The target is an anti-sigma factor antagonist with this sequence: MKTALIDLKTVARDARGLRVSLAGELDLYTAEQVGPRLRELAGFGHRNIVLDLCGLSFCDSAGIDLFIRLHRRCRAEGTRLLLCDVPPLVAKSMRVLAADRDLQFVVS

The starting binder is a nanobody, numbered sequentially along its chain: QVQLVESGGALVQPGGSLRLSCAASGFTDPIGNTRWYRQAPGKEREWVAGIYYDGGDTSYEDSVEGRFTISRDDARNTVYLQMNSLKPEDTAVYYCTKTVLNVSTLEELKYWGQGTQVTVSS

The predicted pose of the binder on its target:
Amino acid sequence: MKTALIDLKTVARDARGLRVSLAGELDLYTAEQVGPRLRELAGFGHRNIVLDLCGLSFCDSAGIDLFIRLHRRCRAEGTRLLLCDVPPLVAKSMRVLAADRDLQFVVS
Amino acid sequence: QVQLVESGGALVQPGGSLRLSCAASGFTDPIGNTRWYRQAPGKEREWVAGIYYDGGDTSYEDSVEGRFTISRDDARNTVYLQMNSLKPEDTAVYYCTKTVLNVSTLEELKYWGQGTQVTVSS
């Protein structure tokens, strides 16, 4: 039975970095579930982490705070966090709530 | 089995140069990325520089960019950190690390060397 509200998977690795997917609903509770693993990944010394968000169906202010904190951690480790394929509604929320945080967005 | 050994740390005067080496042994194939970290007394360990996968990609912490150069010699499984224009704030123990994927468990492993002391003092 697959009933997880949030799913975090490492998808690929290459010379430039690590691709990780985060799918499902990101709120205060699920952010607490995946946050430790994301912090661990930021510490492995990858050049880039590409966080694929195409499967993110919900993200509130707690989820956006997670991305802001992850970005700060990545910067301290010399790792570049790239938010990939951010769904339109989530991107709108990020523009409102994190406009001054220099989050980097890419498309596949 | 696997081992990372740093060498080349020394006492140098401000403005001087030093080259650190990180020799890897027991690693048999394309392995994780190699990075240098440093830790000054009473401070947290901080990232300094990295060289990735095929050696064509490098990265540097802002305060060392333009002064430090990371490079690798694949035949000797050795990574170098050339440090020029050294300043007292570069004083620290320097550590090299490698990150590899355990193909059996899909777990990433980070290995650390023992560290080498760099002291920049007049």
């Amino acid at each position: 039975m697959k009933t997880a509200l949030i799913d975090l998977k490492t998808v690929a690795r290459d010379a430039r970095g690590l691709r990780v997917s985060l799918a499902g609903e990101l709120d205060l509770y699920t952010a607490e579930q995946v946050g430790p693993r994301l912090r661990e990944l930021a510490g492995f010394g990858h050049r880039n982490i590409v966080l694929d968000l195409c499967g993110l169906s919900f993200c509130d202010s707690a989820g956006i705070d997670l991305f802001i904190r992850l970005h700060r951690r990545c910067r301290a480790e010399g790792t570049r966090l790239l938010l990939c394929d951010v769904p339109p509604l989530v991107a709108k929320s990020m523009r409102v709530l994190a406009a001054d945080r220099d989050l980097q967005f890419v498309v596949s | 089995q696997v081992q990372l050994v740093e060498s080349g740390g020394a006492l140098v005067q401000p403005g001087g140069s030093l080259r650190l080496s990180c020799a890897a042994s027991g690693f048999t194939d394309p392995i994780g990325n190699t990075r240098w970290y440093r830790q000054a007394p009473g401070k947290e360990r901080e990232w300094v520089a990295g060289i990735y996968y095929d050696g064509g990609d490098t990265s540097y912490e802002d305060s060392v960019e333009g002064r430090f150069t990371i490079s690798r010699d694949d035949a000797r499984n050795t990574v170098y950190l050339q440090m020029n224009s050294l300043k007292p704030e570069d004083t620290a123990v320097y550590y090299c690390t490698k990150t590899v994927l355990n193909v059996s468990t899909l777990e990433e492993l980070k290995y650390w060397g023992q560290g080498t002391q760099v002291t920049v003092s007049s």

All structures and binding outcomes here are predictions drawn from a model of the interface, not measurements.

The first round, L101F in CDR3, is computed to be unfavorable relative to the starting design, which remains the reference. Leu101 rests against the target's Arg13, whereas the phenylalanine variant has no reliably modeled binding mode. Both side chains are hydrophobic, so the larger, more rigid ring may simply be a poorer fit.

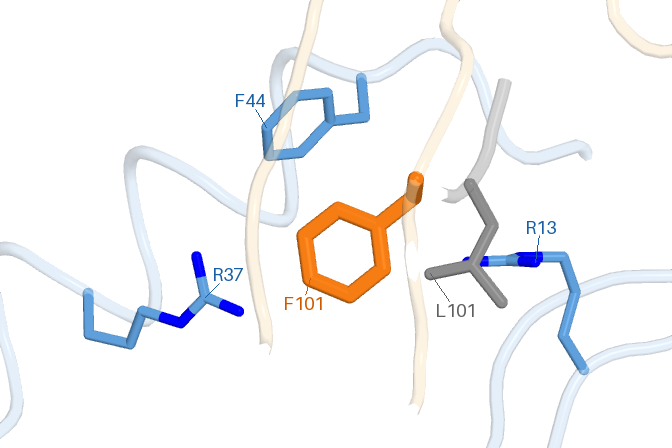
L101F, overlaid on the earlier pose, is shown with the old side chain in gray, the new one in orange, and target Arg13, Arg37 and Phe44 in blue. Here and below, any dashes link polar atoms that lie close in one sampled model; the text follows the consensus of the predictions, so the two can differ.

With Y52W and S59Y together in CDR2, the nanobody is less likely to bind, by the model. In the reference, Tyr52 lies against the target's Arg47 and Ser59 just grazes it. The variant cannot be placed with confidence. Two enlarged side chains may crowd the arginine, although neither replacement can be blamed alone.

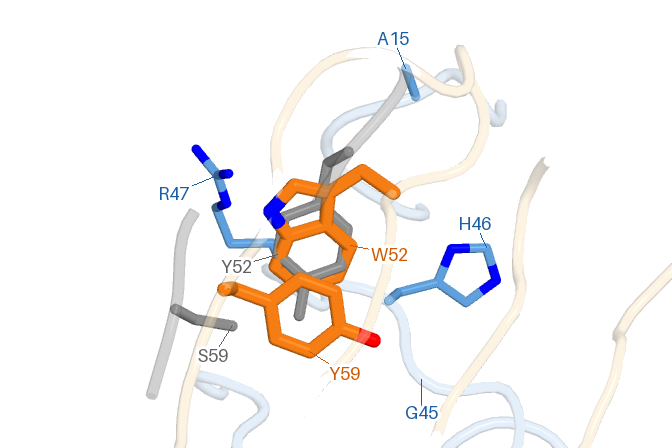
Y52W and S59Y are shown with target Ala15, Gly45, His46 and Arg47.

A different pair at the same positions, Y52I and S59D, is also computed to be unfavorable. An aspartate near the target's Arg47 could in principle attract it, but no dependable pose emerges. Any such attraction may fail to repay the loss of the Tyr52 ring, whose flat face suits an arginine.

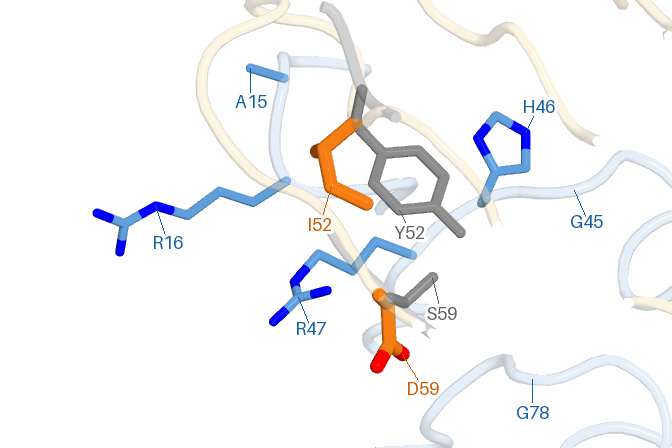
Y52I and S59D are laid onto the earlier pose near target Ala15, Arg16 and Arg47.

The CDR3 replacement E108V makes binding less likely in the model. Glu108 lies against the target's Arg13, Phe44 and His46, forming a salt bridge with the arginine and a hydrogen bond with the histidine. Valine is shorter and can form neither polar link, which plausibly explains why the variant's placement is uncertain.

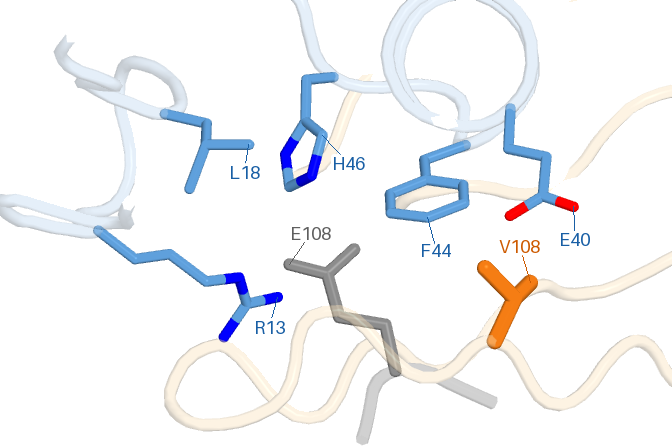
E108V is shown among target Arg13, Leu18, Glu40, Phe44 and His46.

Combining R35S in CDR1 with L101W is computed to be unfavorable. Arg35 forms a salt bridge with the target's Glu77 and hydrogen bonds to the target backbone at Gly45, Glu77 and Gly78. Serine lacks the reach and charge for this role, while tryptophan adds bulk where Leu101 meets the target's Arg13. Either change could account for the lack of a convincing pose.

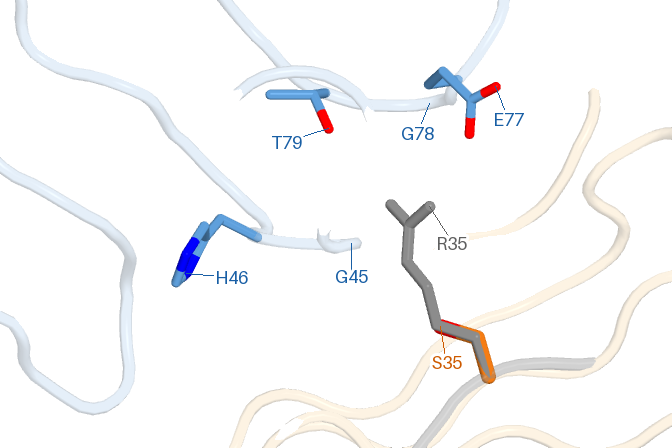
R35S is superimposed on the earlier pose beside target Gly45, Glu77 and Gly78.

D57V, in CDR2, gives a variant that the model finds less likely to bind. Asp57 touches the target's Arg47 and pairs with its positive charge. With valine, the complex is no longer well defined, suggesting that negative charge on this loop helps to position the binder.

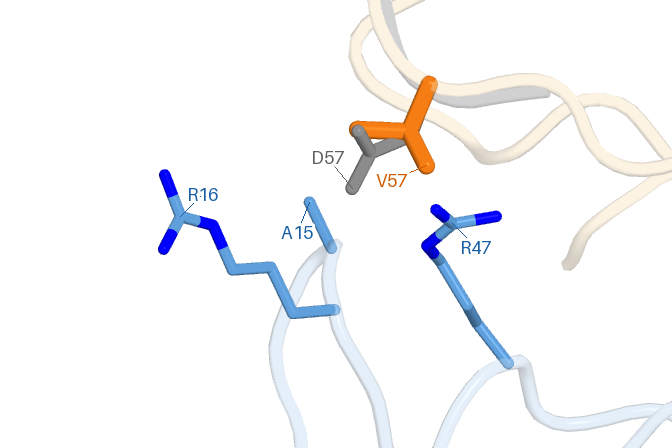
D57V is laid onto the earlier pose with target Ala15, Arg16 and Arg47.

In the same loop, G55D is computed to be favorable and becomes the reference. Gly55 has no persistent contact with the target, whereas Asp55 forms a salt bridge with the target's Arg16. Elsewhere, Arg35 loses its hydrogen bond to target Gly78, and Asp57 its close packing against target Arg47. Adding an acid opposite this basic patch appears to outweigh those losses.

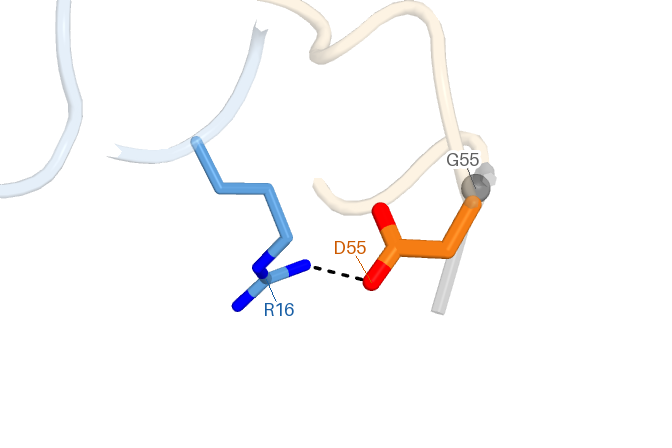
G55D is shown with target Arg16.

Against this new reference, L106G in CDR3 is less likely to bind, by the model. Leucine and glycine make the same backbone hydrogen bond with the target's Arg13, so the contacts do not explain the result. Greater loop flexibility is one possible cost.

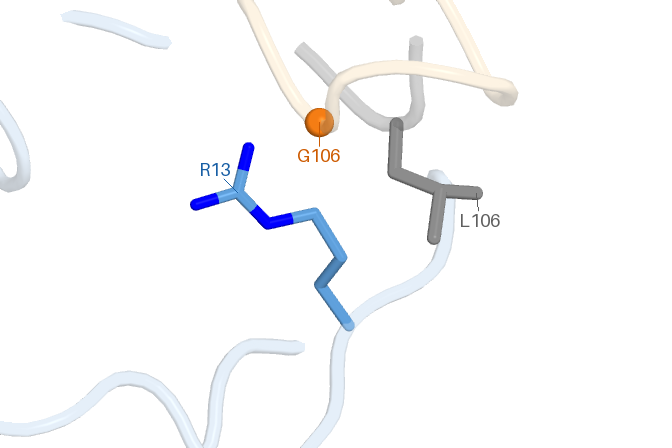
L106G appears beside target Arg13.

The next round, T99F, is computed to be strongly unfavorable. Thr99 of CDR3 sits against the target's Phe44 and hydrogen bonds to its backbone. Phenylalanine removes the hydroxyl and demands much more room, and the variant finds no trustworthy pose. A small polar group seems better suited to so close an approach to the target's main chain.

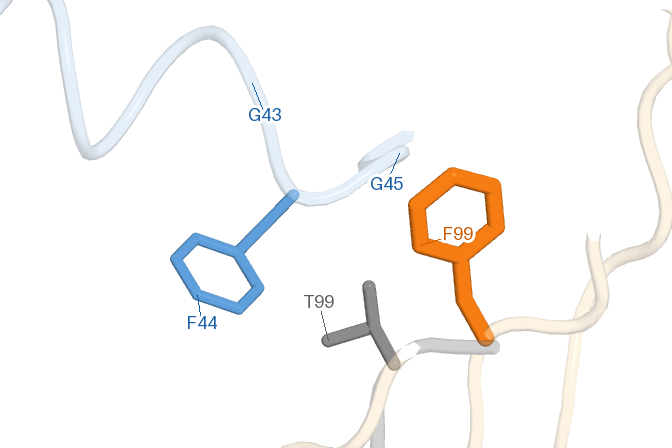
T99F is shown with target Gly43, Phe44 and Gly45.

With Y52D, the model makes binding far less likely. The tyrosine ring that lies against the target's Arg47 is gone, and the binder's orientation becomes uncertain. Although aspartate complements arginine in charge, this position appears to need a broad packing surface. Another acid might also repel the binder's nearby aspartates.

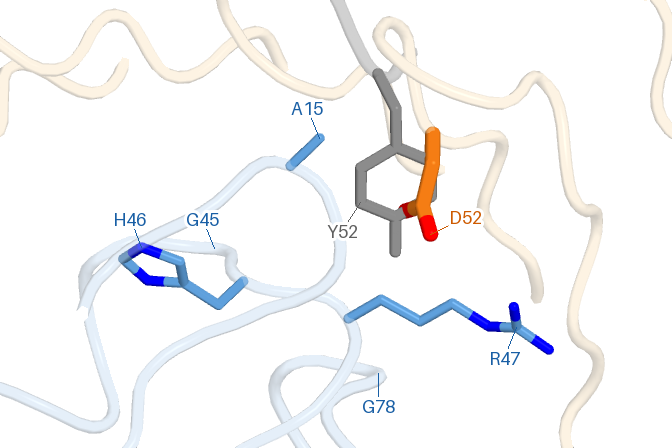
Y52D is shown near target Gly45, His46, Arg47 and Gly78.

V100T, in CDR3, is computed to be favorable and joins G55D in the reference. Neither valine nor threonine keeps a steady hold on the target, and the contacts change elsewhere. Asp54 gains a salt bridge with target Arg47, while Asp55 gives up its bridge to target Arg16. The binder's Asn33 and Thr99 lose hydrogen bonds to the target backbone at Ala15 and Phe44, respectively. Exchanging a methyl for a hydroxyl may alter how the loops settle, so the benefit is probably indirect.

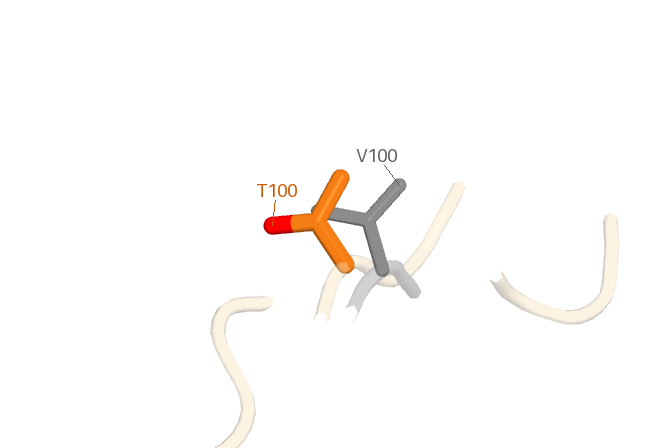
V100T is shown with no target residue near enough to draw.

Pairing G32P in CDR1 with D55T leaves the binder far less likely to bind, by the model. Gly32 makes no lasting target contact, but Asp55 now forms a salt bridge with the target's Arg47 in the reference. Threonine removes that charge, and proline restricts a backbone that glycine leaves free. No reliable complex is predicted, and the two effects cannot be separated.

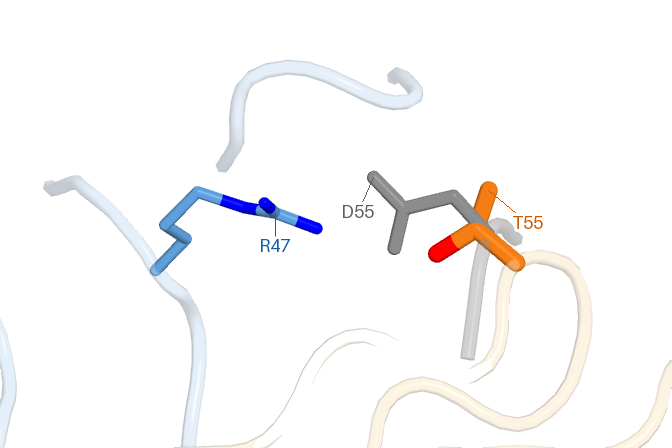
D55T is overlaid on the earlier pose next to target Arg47.

G32I together with L106G is computed to be favorable, and both replacements pass into the reference. Ile32 only brushes the target's His46, and position 106 has no stable target contact before or after. However, Asn33 and Thr99 both gain hydrogen bonds to the backbone of target Phe44, suggesting better seating of CDR1 and CDR3. L106G alone is unfavorable in an earlier background, but that design lacks Thr100, so the gain cannot be assigned to Ile32 alone.

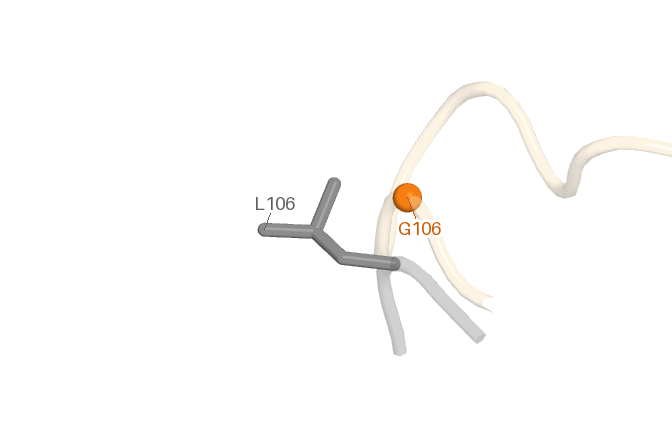
L106G is shown with no target residue in drawing range.

E108L is less likely to bind than the updated reference, according to the model. Here Glu108 rests on the target's Phe44 and hydrogen bonds to its His46. Leucine lies against both, and against target Arg13 as well, but cannot make the hydrogen bond. Wider nonpolar contact apparently does not compensate for the missing carboxylate.

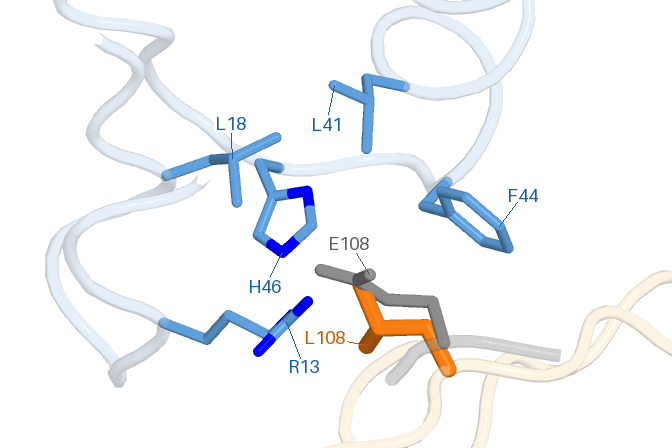
E108L is shown among target Arg13, Leu18, Leu41, Phe44 and His46.

In CDR1, N33T is computed to be markedly unfavorable. Asn33 hydrogen bonds to the target backbone at Phe44 and Gly45, residues that threonine scarcely reaches. The salt bridges from Asp54 and Asp55 to target Arg47 also disappear. Polarity alone seems insufficient: the length and geometry of the amide may help to hold the neighboring CDR2 in register.

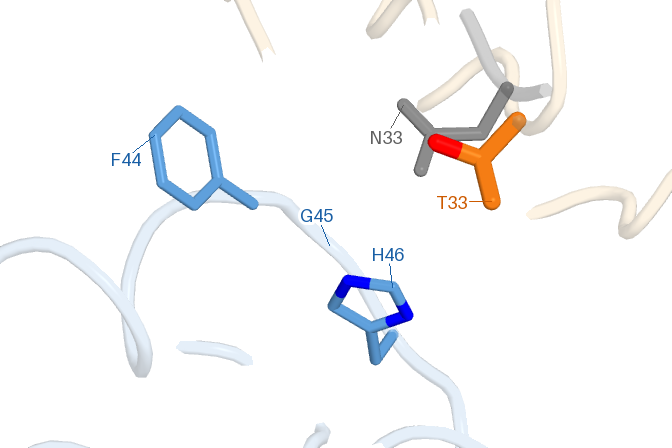
N33T is shown with target Phe44, Gly45 and His46.

By the model, E108W makes the nanobody much less likely to bind. Tryptophan spreads over the target's Arg13, Asp14, Phe44 and His46, but the hydrogen bond to His46 is lost. The binder's Ile32 gains contact with target Ala15, and Trp47 and Tyr52 gain hydrogen bonds to the target backbone. Meanwhile, Asn33 loses its bond to target Gly45, and Asp54 and Asp55 lose their bridges to target Arg47. The large ring seems to shift the interface, trading valuable polar links for less useful contacts.

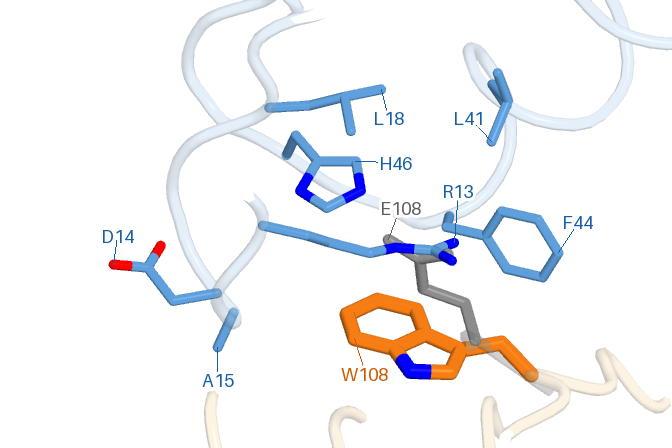
E108W is shown with target Arg13, Asp14, Ala15, Phe44 and His46.

The round that combines I32S and N33H is computed to be highly unfavorable. It removes both the light touch of Ile32 on target His46 and the Asn33 amide that bonds to the target backbone, leaving no well-supported pose. Histidine may be unable to reproduce the geometry of asparagine, in keeping with N33T, although the serine could also contribute.

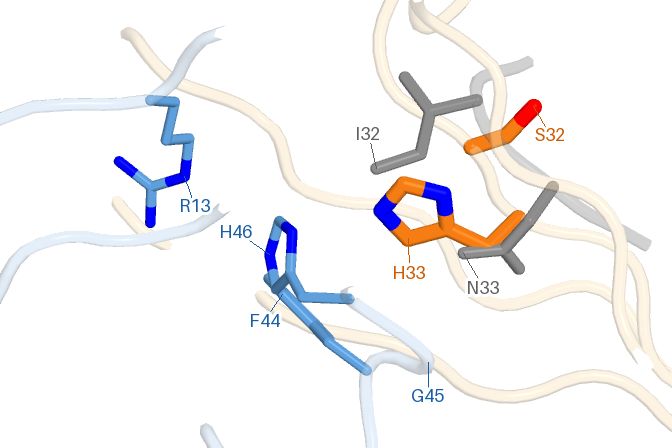
I32S and N33H are shown near target Arg13, Phe44, Gly45 and His46.

Y52H is computed to be about neutral, and the reference keeps Tyr52. Histidine lies against the target's Arg47 as tyrosine does, and Asp57 regains a salt bridge with that arginine. Set beside the result for aspartate, this suggests that a flat ring of moderate size matters more than the tyrosine hydroxyl.

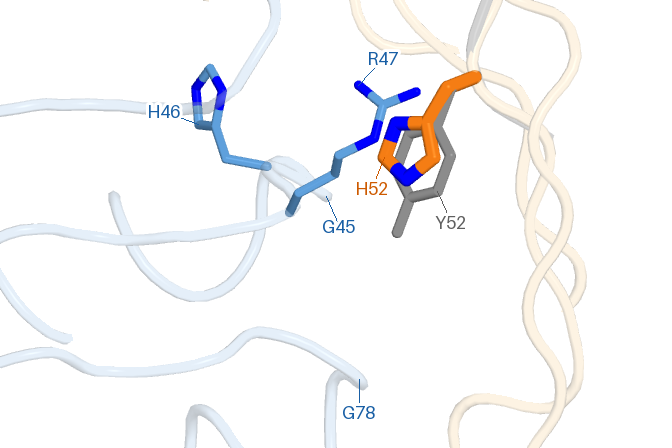
Y52H is shown with target Gly45, His46, Arg47 and Gly78.

The best design overall carries G32I, G55D, V100T and L106G. It has a confidently predicted interface and is far more likely to bind than the starting nanobody, by the model. Its sequence is: QVQLVESGGALVQPGGSLRLSCAASGFTDPIINTRWYRQAPGKEREWVAGIYYDDGDTSYEDSVEGRFTISRDDARNTVYLQMNSLKPEDTAVYYCTKTTLNVSTGEELKYWGQGTQVTVSS

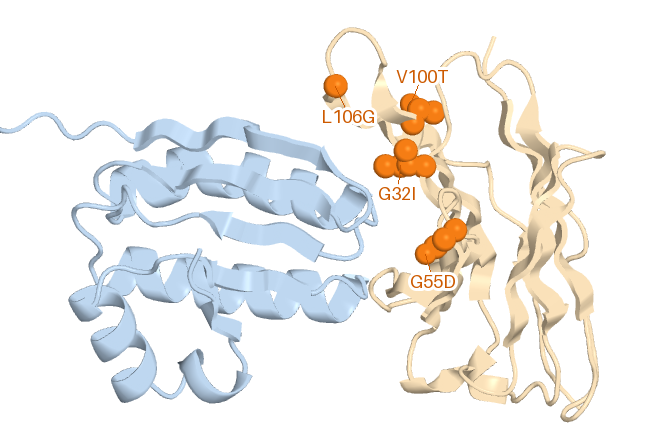
The whole final complex is shown with the target in pale blue, the binder in pale orange, and side chains that differ from the start as orange spheres.

The predictions favor a binder that hydrogen bonds to the target backbone from Gly43 to Gly45 and complements the charges around it. The binder's Asn33, Thr99 and Lys110 supply those bonds, with an amide preferred at 33 and a small hydroxyl-bearing side chain at 99. The target's Glu77 is met by the positive charge of Arg35, a hydrogen bond from Tyr37 and the ring of Trp47. Support for binder positions 37, 47 and 110 comes from modeled contacts alone.

Opposite the target's Arg47, the predictions favor tyrosine or histidine at binder position 52, accompanied by aspartates at 54, 55 and 57. Near the target's Arg13, Phe44 and His46, they favor leucine at 101 for packing and glutamate at 108 for polar contact. Positions 32, 100 and 106 make little direct contact and may act through loop shape, so they are best judged in combination. The changes to avoid are bulky aromatics at 99, 101 or 108, nonpolar replacements for Asp57 or Glu108, loss of the ring at 52, and loss of the amide at 33.